User: What chemical problem does this site on the bacterial ribonuclease VapC pose for an 82-residue minibinder?

Target: MYLADTNVISELMRPVPHAGVQRWADGLDHAAAFAASVVSFDEIIFGLTHKPRPNSLERFNVLAAHCVVLDVTETIARRAGEIRGLLAQRGKVCEQADMLIAATAQVHAITLVTRNVRDFDGCGIVMLNPFEAG

Starting binder: NHKGSKLYKKAKEMAKAFFSDDDDDDDEMVEAFIELFLEKVGYDDDESEESIPKELFKLMLFLLWHGDEFRKEWKKKKKKKQ

Here is the predicted structure of the unmutated complex.
């Protein structure tokens, strides 16, 4: 099973998504192969509320009904704080939303699908970048 | 008749939800879209119920990537028909 980050979810909702993202999504065998964090829902609803576009909420609602939605639990929140703190000791400033998503992937032992693999370096998670050709 | 199948009924529910900002009068459009999808994926009426979640996920992607353009083309054709 995969956890898609906010950018990958947003790409899936575009009329003409990146070919690599299309191939990744087309390769999923069943509905349980794709998860999203509630953190990504926060970010997406912010964008749709800030800059509304026709039919964007409908598109999001259809996608949301067909993926596994993962909550930020106390265990995930604690782990996110640990990852962010450890990376800060090494001089890497990480976004809070990214670390909550990384911790979600780690706690659930699932691969994070992201364009920005560098943002997650050192988080101790397996990543897949569908935007790269190979 | 595949229109009576469990997959087709669920597919129609999903497509109606996607097109819900439009008039419910376009059941023909929804059914035409589903027929196009089923033809593209090579749906066989003998498919087990275990494949239904997989096919609905594929329909979700098909709606996201092709639904708006299909609706535009359908409305253009309907305006030309009297």
């Amino acid at each position: 099973m995969y956890l898609a980050d906010t950018n990958v979810i947003s790409e899936l909702m575009r009329p003409v998504p990146h070919a690599g993202v299309q191939r990744w999504a087309d390769g999923l065998d069943h509905a349980a192969a794709f998860a999203a964090s509630v953190v990504s829902f926060d970010e997406i609803i912010f964008g749709l509320t800030h800059k509304p576009r026709p039919n964007s909420l409908e598109r999001f609602n259809v996608l949301a009904a067909h993926c596994v939605v993962l909550d930020v639990t106390e265990t995930i929140a604690r782990r996110a704080g640990e990852i962010r703190g450890l990376l800060a000791q090494r001089g890497k400033v990480c976004e809070q939303a990214d670390m909550l998503i990384a911790a979600t992937a780690q706690v659930h032992a699932i691969t994070l699908v992201t364009r920005n693999v560098r943002d997650f370096d050192g988080c101790g998670i397996v990543m897949l970048n569908p935007f790269e050709a190979g | 008749n595949h229109k009576g199948s469990k997959l087709y009924k669920k597919a129609k529910e999903m497509a109606k939800a996607f097109f819900s900002d439009d008039d419910d009068d376009d059941d023909e459009m929804v059914e035409a879209f589903i027929e196009l999808f089923l033809e593209k994926v090579g749906y066989d009426d003998d498919e087990s119920e275990e494949s239904i979640p997989k096919e609905l996920f594929k329909l979700m992607l098909f709606l996201l990537w092709h639904g708006d353009e299909f609706r535009k083309e359908w409305k253009k054709k309907k305006k030309k028909k009297q």

Model: The site spreads over helices, loops and a little strand, mixing hydrophobic side chains with charges of both signs. A binder has to cover the greasy parts without leaving polar groups buried and unpaired. All structures here are computed, and so is every verdict on whether an edit strengthens, weakens or maintains binding.

At the start, the binder's third helix runs from K54, beside target D29, to D68, paired with target R59. Its first helix adds M14 and F18.

User: The first trial edits the binder with F18Y, K54Q and L61V. What happens?

Model: Predicted affinity falls sharply, and no reliable pose remains. In helix 1, F18 lies against target R59 and V62, where tyrosine adds a hydroxyl. In helix 3, K54 loses its charge beside target D29, and L61 shortens over target A25. Any of these could be responsible, so the starting sequence remains the working design.

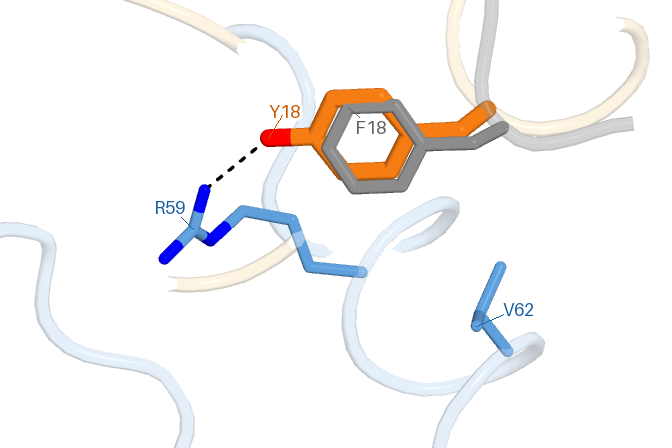
F18Y near target R59 and V62, with the old side chain gray, the new one orange and target residues blue. Here and below, any dashes link polar atoms that lie close in one sampled model; a bond that most other predictions lack is treated as absent in the text.

User: What about M14Q with P53K?

Model: The pair is predicted to be beneficial and enters the working design. M14 simply rests on target H66, whereas glutamine hydrogen-bonds to it and packs against target V62. Position 53, in helix 3, only grazes the target either way, while binder F57 gains contact with target A32 and H66. The new hydrogen bond is a plausible cause, though neither edit is tested alone.

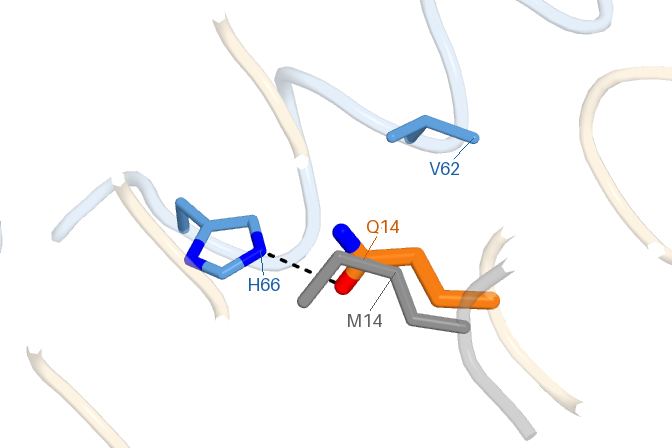
M14Q with target V62 and H66.

User: Next, K53L and L61Y?

Model: They are predicted to be strongly deleterious, leaving no trustworthy pose. K53 hardly reaches target A32, so suspicion leans toward position 61, where a bulky tyrosine may not fit against target A25. Neither edit is kept.

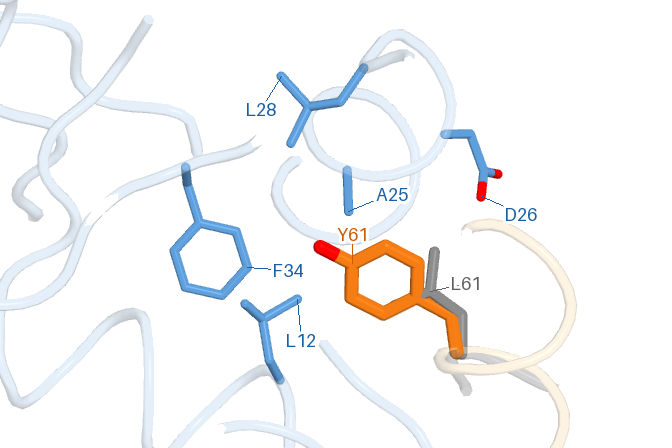
L61Y among target L12, A25, D26, L28 and F34.

User: How do M60L and W65E fare?

Model: Predicted affinity drops steeply, with no dependable complex. Both lie in helix 3. M60 covers target V62, L63 and H66, while W65 hydrogen-bonds to the backbone of target L12 and packs on target P17, Q22 and A25. Glutamate brings negative charge near target D26, and branched leucine may fit less well than flexible methionine. Both are discarded.

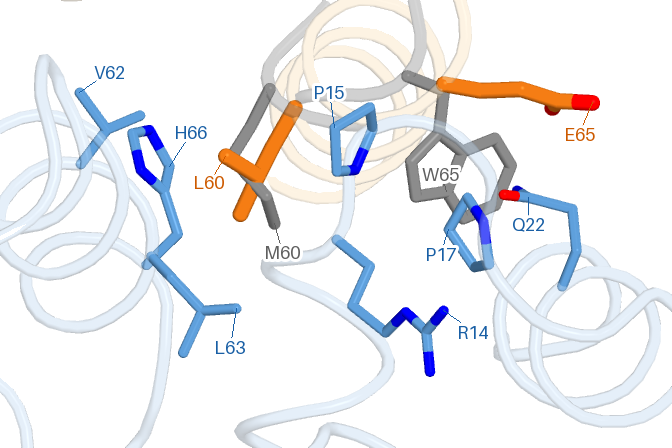
W65E and M60L with target R14, P15, P17, Q22, V62, L63 and H66.

User: And L56W with D68E?

Model: The prediction is a large loss of affinity and no credible pose, so the working design stands. In helix 3, L56 just brushes target H66, and D68 forms a salt bridge with target R59. Tryptophan may crowd the interface, or the longer glutamate may misplace an otherwise suitable charge.

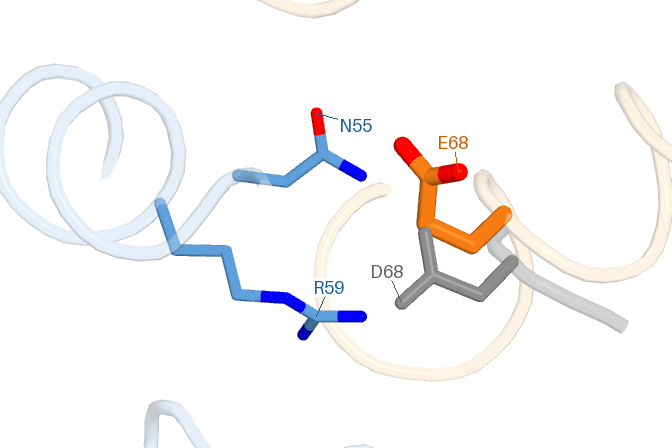
D68E with target N55 and R59.

User: What comes of S20D, L56N and F57V?

Model: This set is predicted to be highly deleterious and is dropped, with no pose to rely on. F57 spreads across target L28, A32, A33, F34 and H66, a largely hydrophobic patch that valine probably cannot fill. S20D also puts a loop acid near target E58, and L56N makes a marginal contact polar.

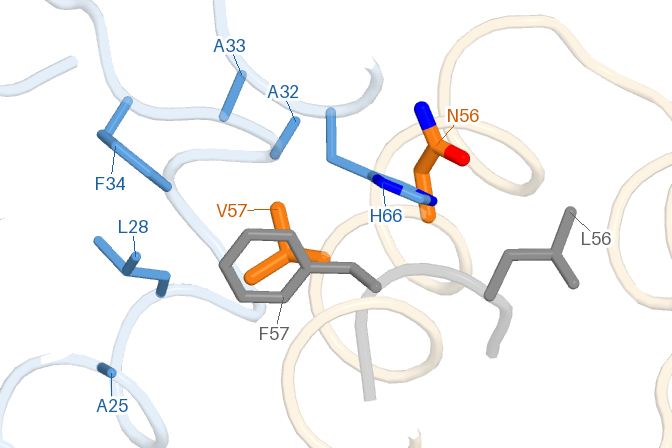
F57V and L56N with target A25, L28, A32, A33, F34 and H66.

User: Suppose F57M is paired with D68E?

Model: Predicted affinity falls a long way, and the pose is uncertain. Methionine is hydrophobic but lacks the flat ring that meets target L28 and F34. D68E again alters the partner of target R59, and having appeared in another losing trial, it could explain this one too. Neither carries forward.

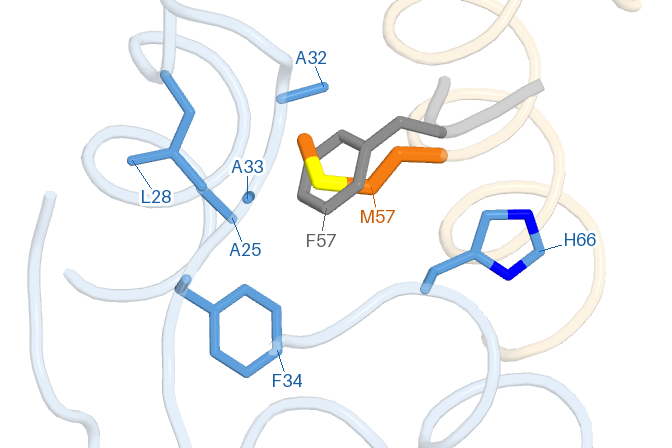
F57M with target A25, L28, A32, A33, F34 and H66.

User: What do D21G, F57I and L64K do?

Model: They bring a severe fall in predicted affinity, without a convincing pose, and are set aside. Glycine removes the loop residue D21's like-charge approach to target E58, but isoleucine takes away the ring at 57. Helix 3's L64 touches target M13, R59 and L63, where lysine would probably be ill suited to both the hydrophobic groups and the arginine.

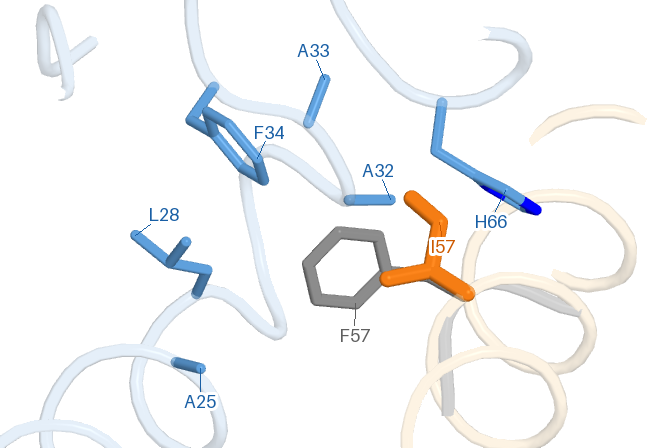
F57I overlaid on the earlier design's pose, with target A25, L28, A32, A33, F34 and H66.

User: Then M60I and L61H?

Model: These are predicted to be very deleterious, and no settled pose emerges. Isoleucine branches close to the backbone and may not reach across target V62, L63 and H66 as methionine does. Histidine sets a polar ring against the methyl group of target A25. The working design is unchanged.

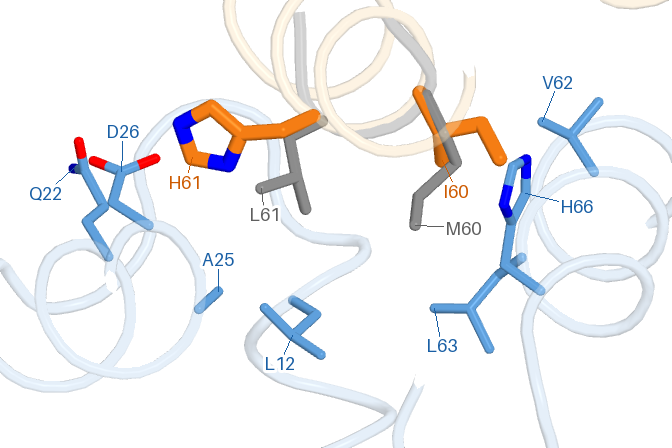
L61H and M60I overlaid on the earlier design's pose, with target L12, Q22, A25, D26, V62, L63 and H66.

User: How about A17Q and W65R?

Model: Predicted affinity rises, and both join the working design. In helix 1, A17 scarcely touches target E58, while glutamine packs on target V62. R65 gives up tryptophan's hydrogen bond to target L12 and its packing on target P17 and A25, but keeps target Q22 and forms a salt bridge with target D26. Binder L56 also gains a backbone hydrogen bond with target H66. Set beside W65E, this suggests that positive charge suits position 65, although both substitutions come with other edits.

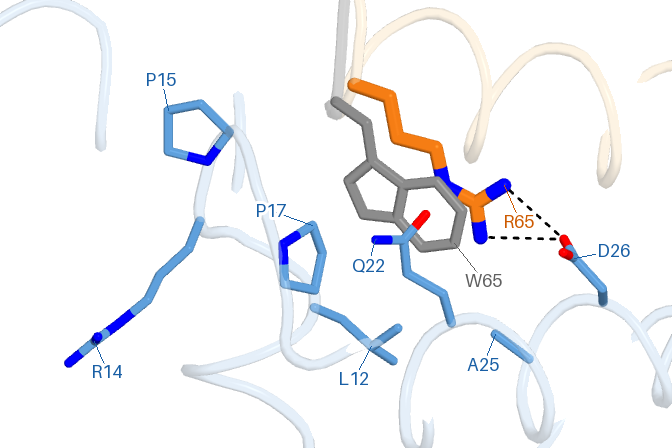
W65R with target L12, R14, P15, P17, Q22, A25 and D26.

User: What follows from K53N, L56Y and L61E?

Model: A large decline in predicted affinity follows, with no reliable pose, and none is retained. K53 now rests on target A32, and L56 has its backbone hydrogen bond with target H66; either contact could be disturbed. Glutamate at 61 would press a charge against target A25, close to the acidic target D26.

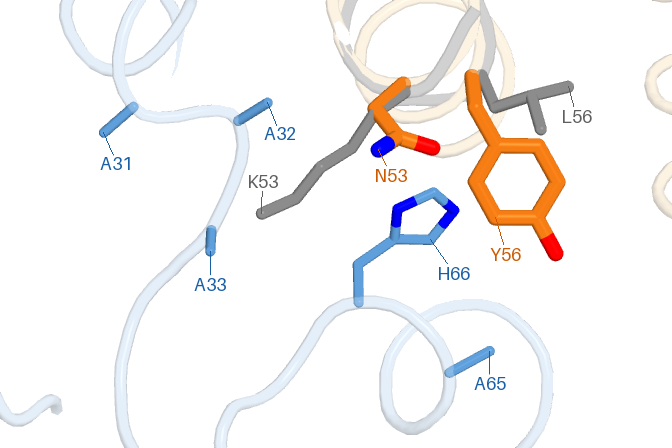
K53N and L56Y overlaid on the earlier design's pose, with target A31, A32, A33, A65 and H66.

User: And V30I, L64F and H66N on the binder?

Model: The combination is predicted to be beneficial and becomes the working design. Binder positions 30, in helix 2, and 66, in helix 3, make no lasting target contact. L64 here meets only target R59, through packing and a backbone hydrogen bond, whereas phenylalanine packs on target M13, R59 and L63. Leucine reaches those residues in an earlier model, so the ring may simply fill the space better, though its effect is not isolated.

Elsewhere, F18 gains a backbone hydrogen bond with target R59 but leaves target V62, and R71 approaches target R59's like charge. L56 loses its hydrogen bond, and F57 releases target A33.

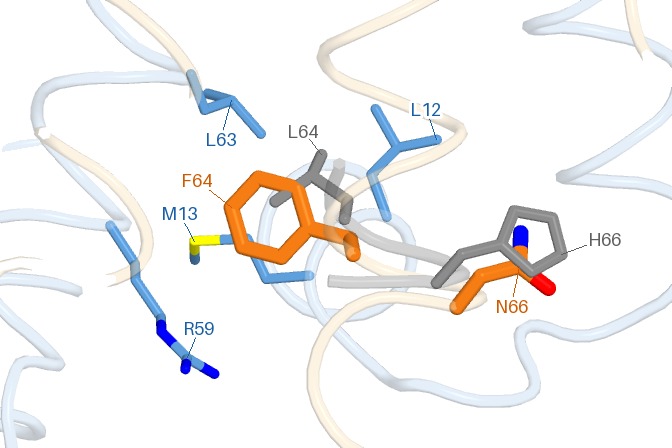
L64F and binder H66N with target L12, M13, R59 and L63.

User: What is the result of F18L with D21G?

Model: Predicted affinity falls, so both are left behind. Leucine packs on target R59 and V62, but F18's backbone hydrogen bonds with target N55 and R59 vanish. D21 now packs on target P54 and N55, while glycine only skims the latter. This region may be held less firmly, which new contacts from binder E50 to target A31 and F57 to target A33 apparently fail to offset.

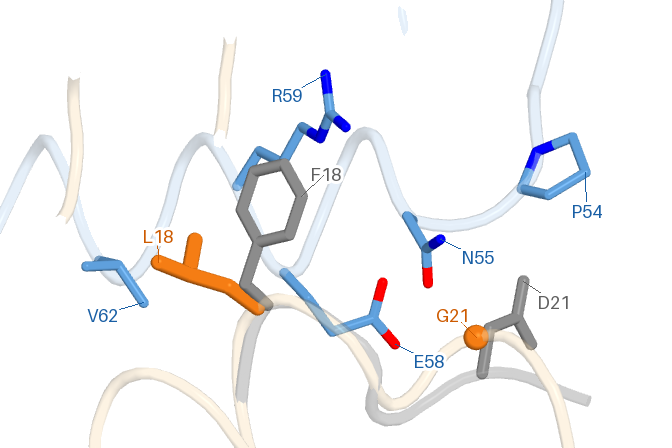
F18L and D21G with target P54, N55, E58, R59 and V62.

User: What about E47D and R71M?

Model: They are predicted to be neutral and are not adopted. Loop position 47 has no steady target contact with either acid. Methionine at 71, in helix 3, removes the like charge near target R59 and hardly touches it, suggesting that the repulsion costs little. Meanwhile F57 regains target A33, and K54 loses target H30.

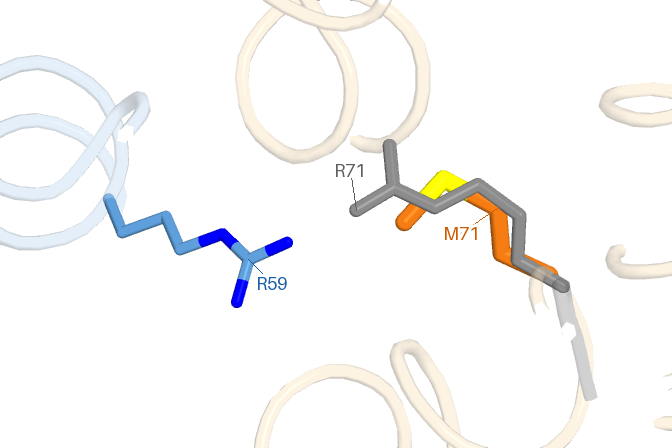
R71M with target R59.

User: How does the design respond to F18D and K54Y?

Model: Predicted affinity plunges, and no pose is trustworthy. Aspartate might seem a partner for target R59, but it removes the ring packed there and sits near target E58. Tyrosine replaces the lysine lying against target D29 and H30, giving up a complementary charge. The working design keeps F18 and K54.

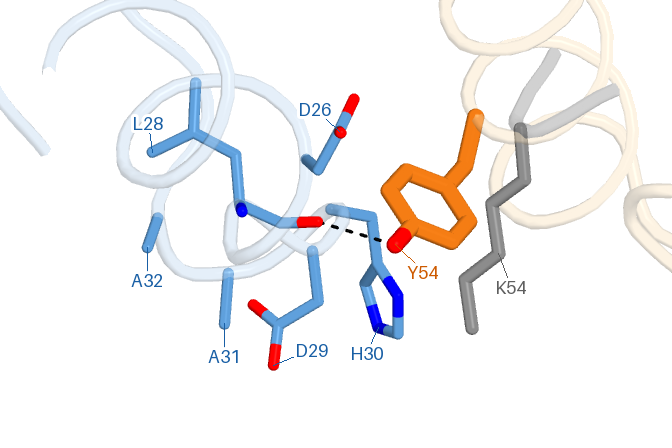
K54Y with target D26, L28, D29, H30, A31 and A32.

User: And F18W, K54M and F57V?

Model: Together they are predicted to be strongly deleterious, yielding no dependable pose, and are dropped. Tryptophan may be too large beside target R59, methionine offers target D29 no charge, and valine again strips the ring from the patch around target L28 and F34. Their separate effects cannot be told apart.

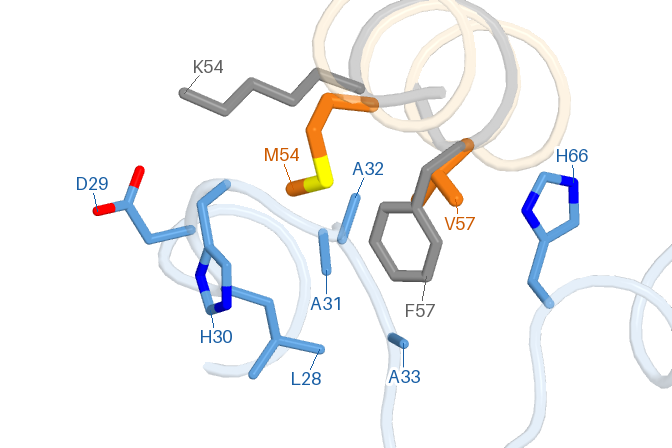
F57V and K54M overlaid on the earlier design's pose, with target L28, D29, H30, A31, A32, A33 and H66.

User: What do S20A, K54R and K72R change?

Model: Predicted affinity holds about level, and the working design stays. Alanine loses S20's hydrogen bond to target N55, and R54 only grazes target D29, where lysine packs on it and target H30. Position 72, in helix 3, has no steady contact, and F57 regains target A33. Retaining positive charge may be why this substitution at 54 is tolerated.

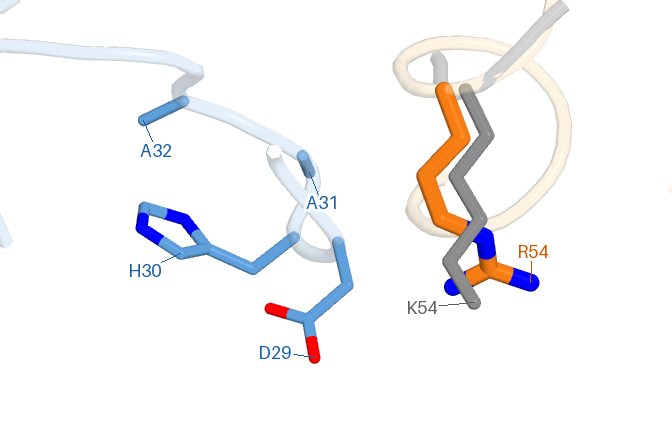
K54R with target D29, H30, A31 and A32.

User: Which design is best overall, and what does this target want?

Model: The best carries M14Q, A17Q, V30I, P53K, L64F, W65R and H66N. Its modelled interface is confident, and its predicted affinity is far above that of the start.

Final binder: NHKGSKLYKKAKEQAKQFFSDDDDDDDEMIEAFIELFLEKVGYDDDESEESIKKELFKLMLFLFRNGDEFRKEWKKKKKKKQ

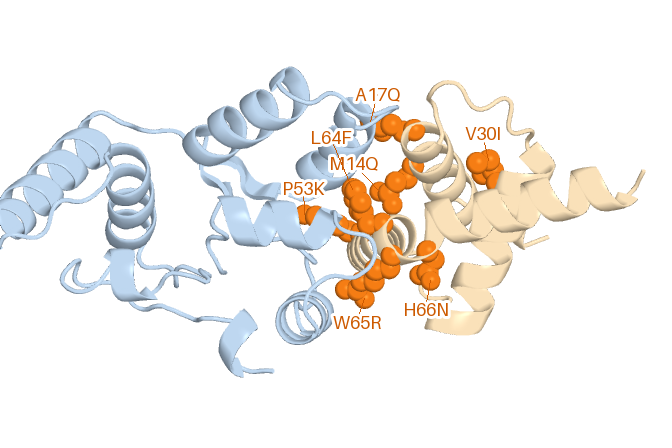
The final complex, with the target pale blue, the binder pale orange and side chains that differ from the start as orange spheres.

The predictions favor a hydrophobic face on helix 3: F57 on target L28, A32, F34 and H66, M60 on target V62, L63 and H66, L61 on target A25, and F64 on target M13, R59 and L63. Around it they favor matched charges, with lysine or arginine at 54 near target D29, R65 against target D26, and D68 against target R59. On helix 1, they favor F18 on target R59, with Q14 and Q17 covering target V62 and hydrogen-bonding to target H66 and E58, respectively.

They disfavor designs that replace F18 or F57, reshape M60 or L61, lengthen D68, remove the charge at 54, or place lysine at 64 or glutamate at 65. Since every trial combines edits, these preferences are inferences about individual positions.